# Side-chain chemistry at a nanobody interface with SepF

A surface that mixes exposed hydrocarbon with acidic groups poses a chemical problem: a binder must cover the nonpolar patches without stripping water from carboxylates and leaving them unpaired. The site considered here, on the cell division protein SepF from Fusobacteriaceae, is such a surface. All structures and binding effects described below are inferred by computation, and none has been measured.

Target sequence: MVADNNNVDIVFLKPSKFEDCVICAKYIKEDKIVNMNLSQLDDKDSRRVLDYVAGAIFITKADIVNVGNRIFCSVPVNKSFLNETDRESVRDYETEEEIIRG

Starting nanobody: QLQLVESGGGLVQAGGSMRLSCAASGSIGFHRMGWHRQAPGKQRELVAAILFSVAYEDDSVKGRFTISRDNTKNTVYLQMNSLKVEDTAVYYCARRLYRNGRWEYYWGQGTQVTVSS

A model of the two together, with the target as the first chain:
């Protein structure tokens, strides 16, 4: 069931197949904060999902944050969040490289 | 800390081509990387950006400029074709990060591109 509550500010998604990228992009286009847990996807499908949502991110002028453990969060330009348990690290960059190269 | 160094600028005739390079001192990963430019007396404006393997080029340069990234070399490129006098500007490589609830830009020092008629 797709949530249709216009009061929702953040959506948590855990795509299980590449085709779920459409749902991710839908919420990004609705200016939600979208937390995407890619842990059920292999590296190839994770890359395909990320490339697909990048288009929606450019259109809505959002950006995406690597929050670690294969979780990526799209943040609209006029919204914010804090991740007090995470700091950008070398391991985060290495994980991204594995997805791209994988 | 990540450092960005631009190169490849200079003088070129209108209609010509030029490639800018932005070498990073460390991994650039999938982070949004971009090229901005600033002409004299104008605001700095986005020219092109790349996120993951998807590129965006501003309408003013679409079809003429192409952004690309080589993560094995930690380098971002801007291929500029069919250059016009109005493309004259200082071109800056940038990385945009979201930190502590805010968007932060890390800039290179810029490279001058001058297009003569």
């Amino acid at each position: 069931m797709v949530a249709d509550n216009n009061n929702v500010d953040i959506v948590f998604l855990k795509p299980s197949k590449f085709e779920d990228c459409v749902i991710c992009a839908k919420y990004i286009k609705e200016d939600k904060i979208v937390n995407m847990n890619l842990s059920q996807l292999d590296d190839k499908d994770s890359r395909r999902v990320l490339d697909y949502v990048a288009g929606a991110i450019f259109i809505t002028k959002a950006d995406i944050v690597n929050v670690g453990n294969r979780i990526f969060c799209s943040v609209p330009v006029n919204k914010s969040f804090l991740n007090e348990t995470d700091r950008e690290s070398v391991r985060d960059y290495e994980t991204e490289e594995e997805i791209i190269r994988g | 800390q990540l450092q960005l160094v631009e190169s490849g600028g200079g003088l070129v005739q209108a209609g010509g081509s030029m490639r800018l390079s932005c070498a990073a001192s460390g991994s650039i990963g999938f982070h949004r990387m971009g090229w901005h430019r600033q002409a004299p007396g104008k605001q700095r404006e986005l020219v092109a950006a790349i996120l993951f393997s998807v590129a965006y080029e501003d309408d003013s340069v679409k079809g003429r400029f192409t952004i690309s990234r080589d993560n094995t070399k930690n380098t971002v490129y801007l291929q500029m074709n069919s250059l016009k006098v109005e493309d004259t500007a200082v071109y800056y490589c940038a990385r945009r990060l979201y930190r502590n609830g805010r968007w932060e830009y890390y800039w290179g020092q810029g490279t001058q591109v001058t297009v003569s008629s």

Residues are numbered sequentially along each chain, without an antibody numbering scheme. In the starting model, the binder's CDR2 lies against a target helix bearing Asp51, Ala54 and Phe58, while CDR3 meets target strand residues Asp63, Val65 and Val75 and the loop around Phe81. Each design is built from and compared with the reference, the best sequence so far, which is initially the starting nanobody.

## 1. Tyr56 to Lys, Leu97 to Val and Trp103 to Phe

Together, these binder substitutions make predicted binding weaker. In the reference, Tyr56 rests on target Phe58, Trp103 lies against target Asp63 and Val75, and Leu97 has no stable partner. The variant cannot be placed reliably on the target, so the contacts do not reveal which change is responsible. The starting sequence remains the reference.

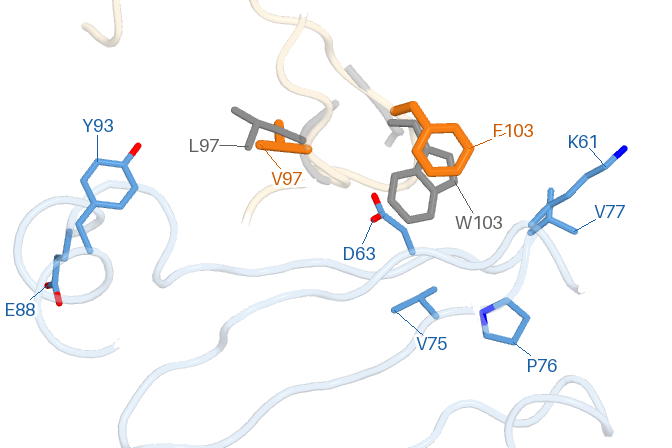
Trp103 to Phe and Leu97 to Val near target Asp63, Val75 and Tyr93, with old side chains in gray, new ones in orange and target residues in blue. These views use one predicted model apiece and draw its polar contacts as dashes; only those that persist from model to model count as bonds in the text.

## 2. Ser27 to Trp

If Ser27 to Trp is tested, it is expected to come out far behind the reference. This CDR1 serine only grazes target Tyr93, and the tryptophan variant has no dependable bound arrangement. A bulky indole may be hard to accommodate here, although so faint a contact explains little. Serine stays.

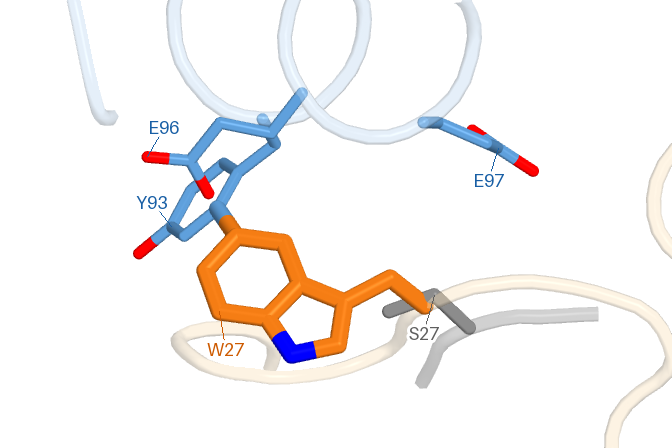
Ser27 to Trp beside target Tyr93, Glu96 and Glu97.

## 3. Arg96 to Lys

As a result of Arg96 to Lys, computed affinity increases. In CDR3, lysine preserves the packing and salt bridge with target Asp63 but gives up arginine's hydrogen bond to the backbone of target Ala62. Elsewhere, binder Ser27 gains a hydrogen bond to target Glu97, Arg32 a salt bridge with target Asp63, and Trp103 contact with target Ile64, while Phe30 leaves target Glu97. The benefit may lie in these surrounding adjustments. This design becomes the reference.

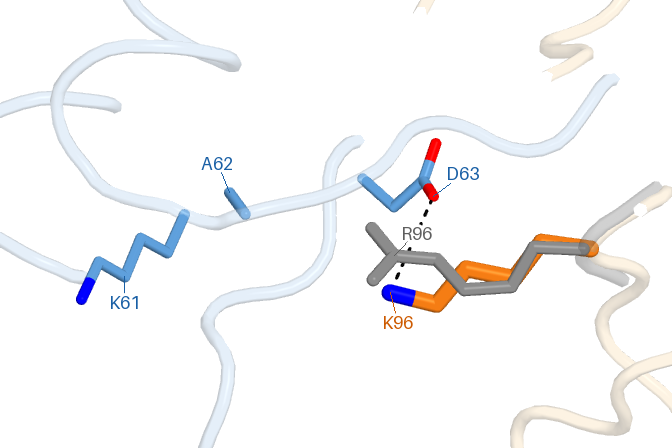
Arg96 to Lys with target Lys61, Ala62 and Asp63.

## 4. Val54 to Phe and Tyr98 to Gly

Once both substitutions are made, the binder is predicted to grip much more loosely than the reference does. At binder position 54, phenylalanine still meets target Ala54 and Phe58 but trades Asp51 for Gly55. Glycine at 98 forfeits the tyrosine's packing against target Val65 and Phe81 and its hydrogen bond to the Phe81 backbone, and the binder shifts. Losing the tyrosine is a plausible cause, but the two effects are not separated. Neither substitution is kept.

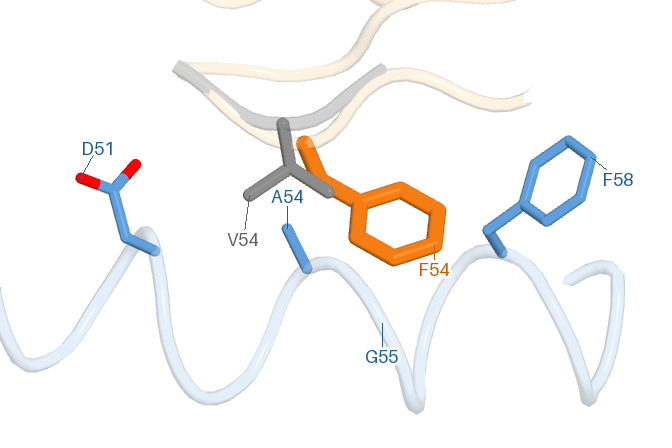
Val54 to Phe against target Asp51, Ala54, Gly55 and Phe58.

## 5. Ser53 to Lys and Gly101 to Met

This pair makes modelled binding far weaker. Binder Ser53 hydrogen-bonds to target Asp51 through both backbone and side chain, whereas Gly101 merely brushes the target loop from Ser80 to Leu82. No reliable complex emerges for the variant. Lysine might seem a natural partner for aspartate, but its long chain may not reproduce a short hydroxyl's geometry, and methionine could also crowd the loop. Both are discarded.

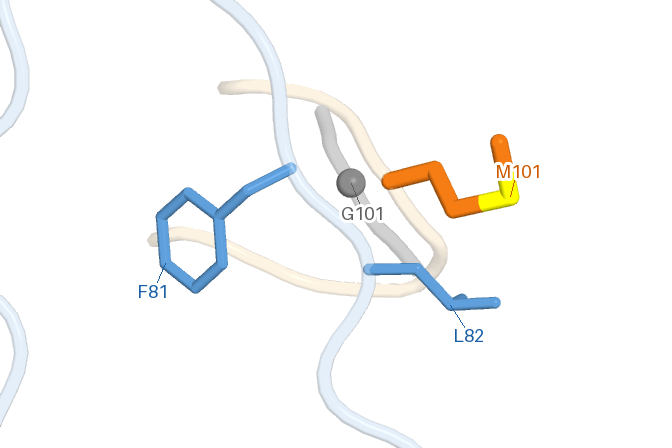
Gly101 to Met near target Phe81 and Leu82.

## 6. Tyr98 to Arg

Put to the test, Tyr98 to Arg is expected to fall far behind the reference. The tyrosine covers target Val65 and Phe81 and bonds to the latter's backbone, while the arginine variant's placement is uncertain. Arginine can donate hydrogen bonds, but its charged end probably suits this nonpolar patch less well than an aromatic ring. Tyrosine is retained.

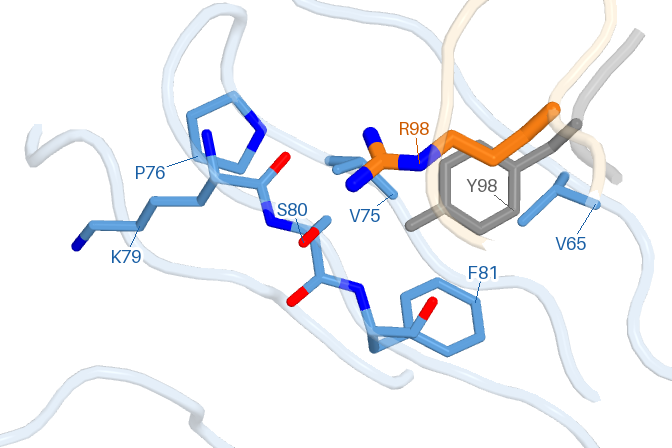
Tyr98 to Arg, laid onto the earlier design's pose, among target Val65, Val75, Ser80 and Phe81.

## 7. Trp103 to Phe

With Trp103 to Phe alone, predicted affinity rises. The smaller ring touches the same target residues, Asp63, Ile64, Val65 and Val75, but the binder settles differently. Its Phe30 reaches target Asn66 and Phe72, and Tyr98 bonds to the backbone of target Asn83, while the Ser27 hydrogen bond and Arg32 salt bridge lapse. Phenylalanine may allow a better seating on the strands, and this design becomes the reference. The loss in design 1 may thus stem from the accompanying substitutions, although position 96 also differs there.

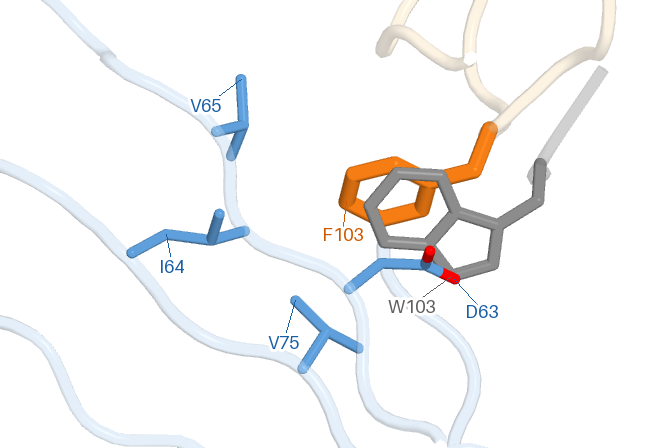
Trp103 to Phe against target Asp63, Ile64, Val65 and Val75.

## 8. Ser53 to Ile

After Ser53 to Ile, the binder is expected to hold the target far more loosely. Isoleucine lacks the hydroxyl that bonds to target Asp51, and no trustworthy bound structure results. Branched hydrocarbon beside a carboxylate would hinder its hydration while offering no replacement bond. Together with design 5, this suggests a need for a small hydrogen-bond donor, and serine stays.

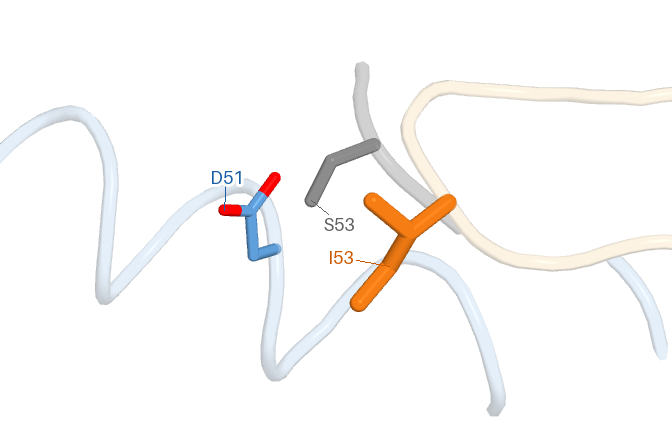
Ser53 to Ile beside target Asp51.

## 9. Phe30 to Asn

Phe30 to Asn makes essentially no difference to predicted binding. The CDR1 ring lies against target Asn66, Phe72, Tyr93, Glu96 and Ile100, whereas asparagine finds no lasting contact and the binder moves. The ring's packing therefore seems to contribute little net benefit, however extensive it looks. The reference is unchanged.

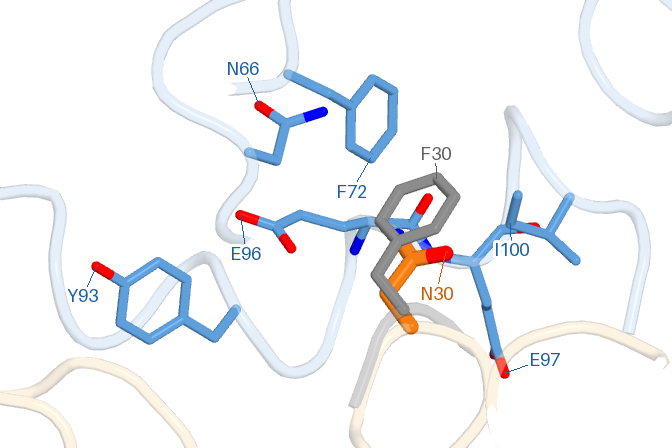
Phe30 to Asn with target Asn66, Phe72, Tyr93, Glu96 and Ile100.

## 10. Val54 to His, Tyr56 to Trp and Lys96 to Asn

This combination is predicted to finish far behind the reference. Binder His54 gains hydrogen bonds to the backbone of target Asp51 and Gly55, and Trp56 still rests on target Phe58. Neutral Asn96, however, loses both packing and salt bridge with target Asp63. The binder also shifts, drawing its Leu51 and Phe52 away from target Ile64. The new bonds apparently cannot repay these losses, though no single substitution can be blamed. None is carried forward.

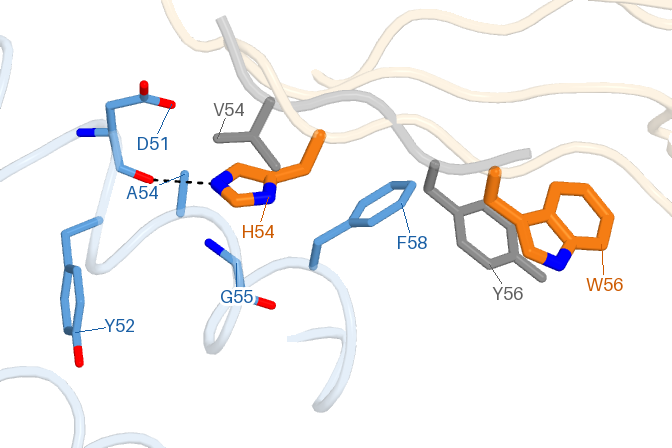
Val54 to His and Tyr56 to Trp along target Asp51, Ala54, Gly55 and Phe58.

## 11. Gly29 to Ile, Arg32 to Ile and Lys96 to Asn

As a result of these substitutions, computed affinity drops sharply. In the reference, Gly29 has no steady partner, Arg32 leans on target Phe58, and Lys96 pairs with target Asp63. The variant yields no well-defined complex and is set aside. Asn96 recurs from design 10, consistent with a need for positive charge there, but either isoleucine could also disturb CDR1.

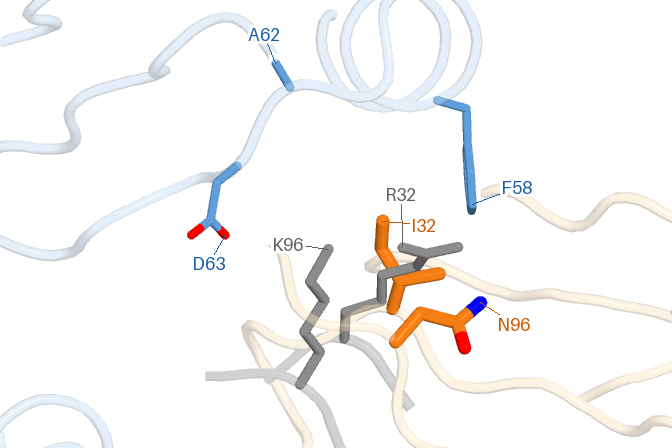
Arg32 to Ile and Lys96 to Asn near target Phe58, Ala62 and Asp63.

## 12. Phe103 to Lys

Once Phe103 becomes lysine, the modelled grip is much looser. Lysine forms a salt bridge with target Asp63 and hydrogen bonds to the backbone of target Val77 and Lys79, but abandons target Ile64, Val65 and Val75. In the shifted complex, binder Lys96 also loses its packing against Asp63. Polar bonds, which must compete with water, seem a poor exchange for this nonpolar cover. Phenylalanine remains.

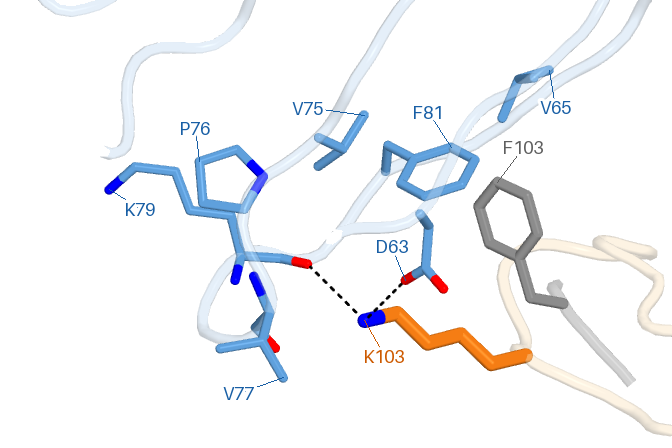
Phe103 to Lys among target Asp63, Val65, Val75, Val77 and Lys79.

## 13. Tyr98 to Asn

Tyr98 to Asn makes predicted binding much weaker. Here the tyrosine spans target Val65, Phe81, Asn83 and Asp86 and bonds to the Asn83 backbone. Asparagine only skims this surface, and the binder moves. As with glycine and arginine, the likely deficit is a broad ring that also carries a donor out to the loop. The substitution is dropped.

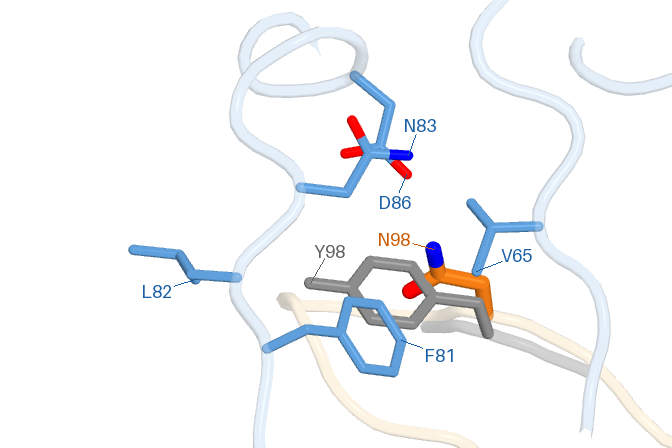
Tyr98 to Asn beside target Val65, Phe81, Asn83 and Asp86.

## 14. Phe30 to Asp and Tyr56 to Asn

If tested, this pair is expected to come out ahead of the reference. Binder Asp30 hydrogen-bonds to target Asn66 and stays against Phe72, relinquishing target Tyr93, Glu96 and Ile100. Binder Asn56 maintains contact with target Phe58, while Tyr98 loses its packing on target Asn83. A carboxylate is a good acceptor for an amide, which may explain the gain, but position 56 could contribute too. Both substitutions enter the reference.

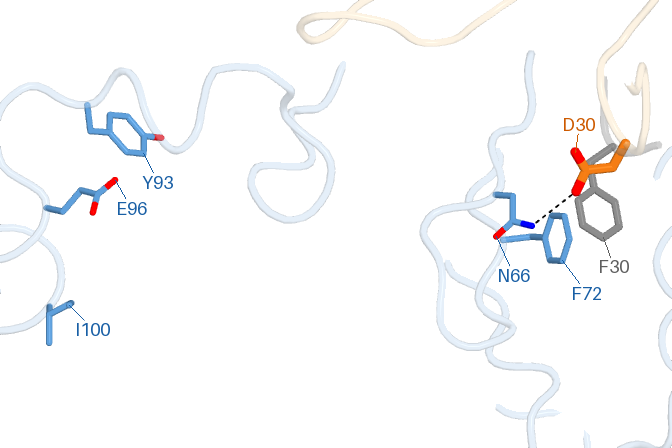
Phe30 to Asp with target Asn66, Phe72, Tyr93, Glu96 and Ile100.

## 15. Arg32 to Lys, Lys96 to Arg and Leu97 to Ser

With these substitutions, predicted affinity increases. Binder Arg32, which in the current reference again pairs with target Asp63, gives way to a lysine lying on target Phe58. Arg96 maintains the salt bridge with Asp63, position 97 still has no stable partner, and Tyr98 regains its packing on target Asn83. The contacts do not single out a cause, but the reversal of design 3 suggests that the preferred cation at 96 depends on its neighbours. All three are carried forward.

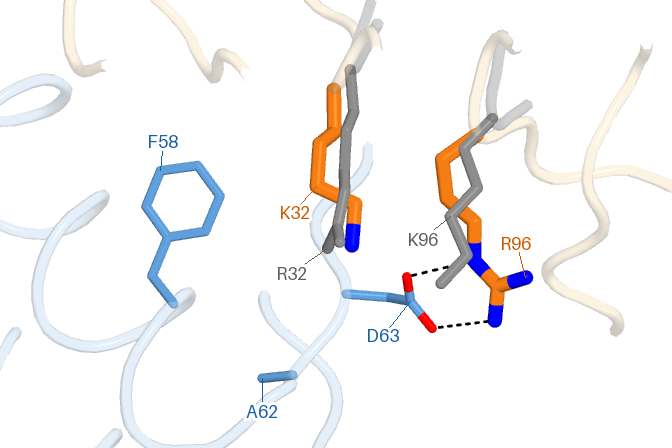
Lys96 to Arg and Arg32 to Lys near target Phe58, Ala62 and Asp63.

## 16. Leu51 to Val

Once Leu51 to Val is made, the binder is predicted to hold on far less tightly. This CDR2 leucine bridges target Ala54, Ile57 and Phe58 on the helix and Ile64 on the strand. Valine reaches neither isoleucine, and as the complex shifts, binder Lys32 leaves target Phe58. Hydrophobic character appears insufficient without the necessary length, so leucine stays.

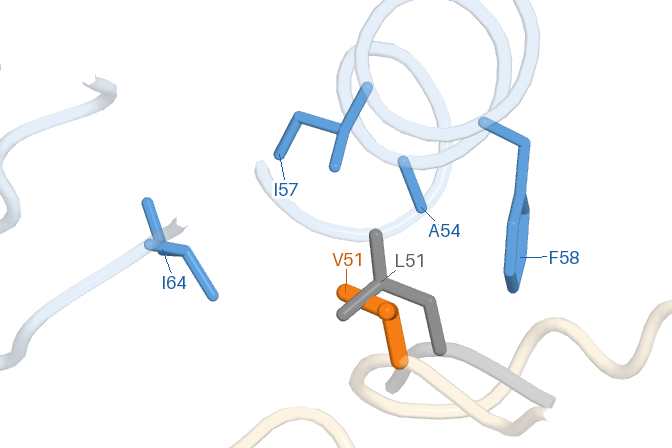
Leu51 to Val against target Ala54, Ile57, Phe58 and Ile64.

## 17. Ala49 to Ser

Ala49 to Ser leaves computed binding about the same. Both small side chains sit against target Phe58, and the added hydroxyl gains no hydrogen bond to the target. It seems to be tolerated without benefit, and the reference keeps alanine.

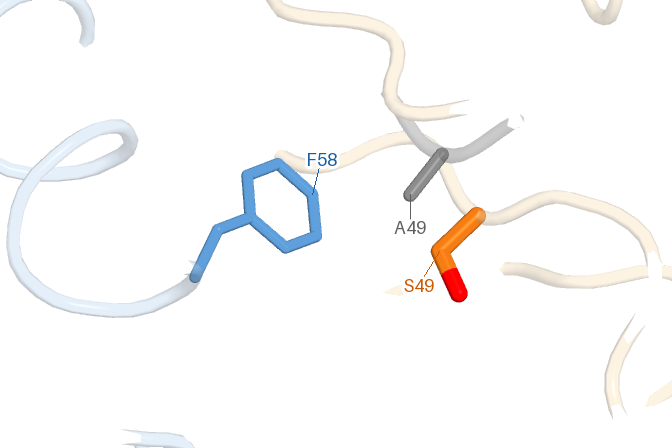
Ala49 to Ser beside target Phe58.

## What the target asks of a binder

The best sequence overall is design 15, which has a confidently modelled interface and is predicted to bind far better than the start. It carries Phe30 to Asp, Arg32 to Lys, Tyr56 to Asn, Leu97 to Ser and Trp103 to Phe.

Final nanobody: QLQLVESGGGLVQAGGSMRLSCAASGSIGDHKMGWHRQAPGKQRELVAAILFSVANEDDSVKGRFTISRDNTKNTVYLQMNSLKVEDTAVYYCARRSYRNGRFEYYWGQGTQVTVSS

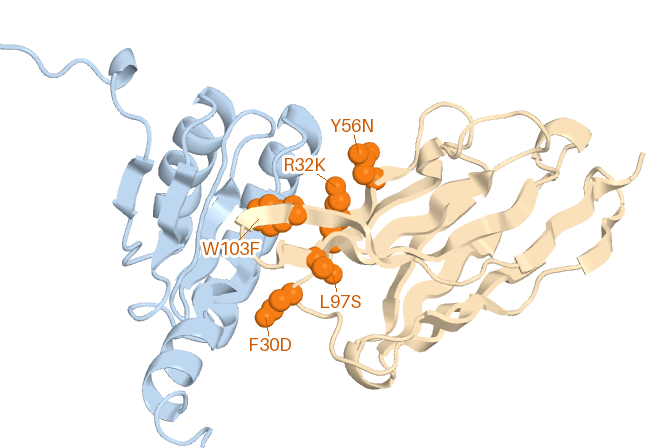
The whole final complex, with the target in pale blue, the binder in pale orange and side chains that differ from the start as orange spheres.

The predictions favor nonpolar cover of the right shape at three binder positions. Leucine at 51 reaches from the target helix to Ile64, phenylalanine at 103 covers the target strands, and tyrosine at 98 lies on target Val65 and Phe81 while bonding to the loop backbone. Binder Phe52 and Val54 add further packing, although neither is varied alone.

They also favor a suitable partner for each acid: a small donor, Ser53, for target Asp51, and arginine or lysine at 96 for target Asp63. Binder positions 30 and 56 accept smaller polar residues, with Asp30 bonding to target Asn66, and position 49 tolerates alanine or serine.

The models argue against shortening Leu51, replacing the Ser53 hydroxyl, removing the ring at 98 or 103, and placing tryptophan at 27. Neutralizing position 96 also appears unfavorable, though that evidence comes only from combined substitutions. At this site, extra polar bonds are not predicted to compensate for uncovering the nonpolar core.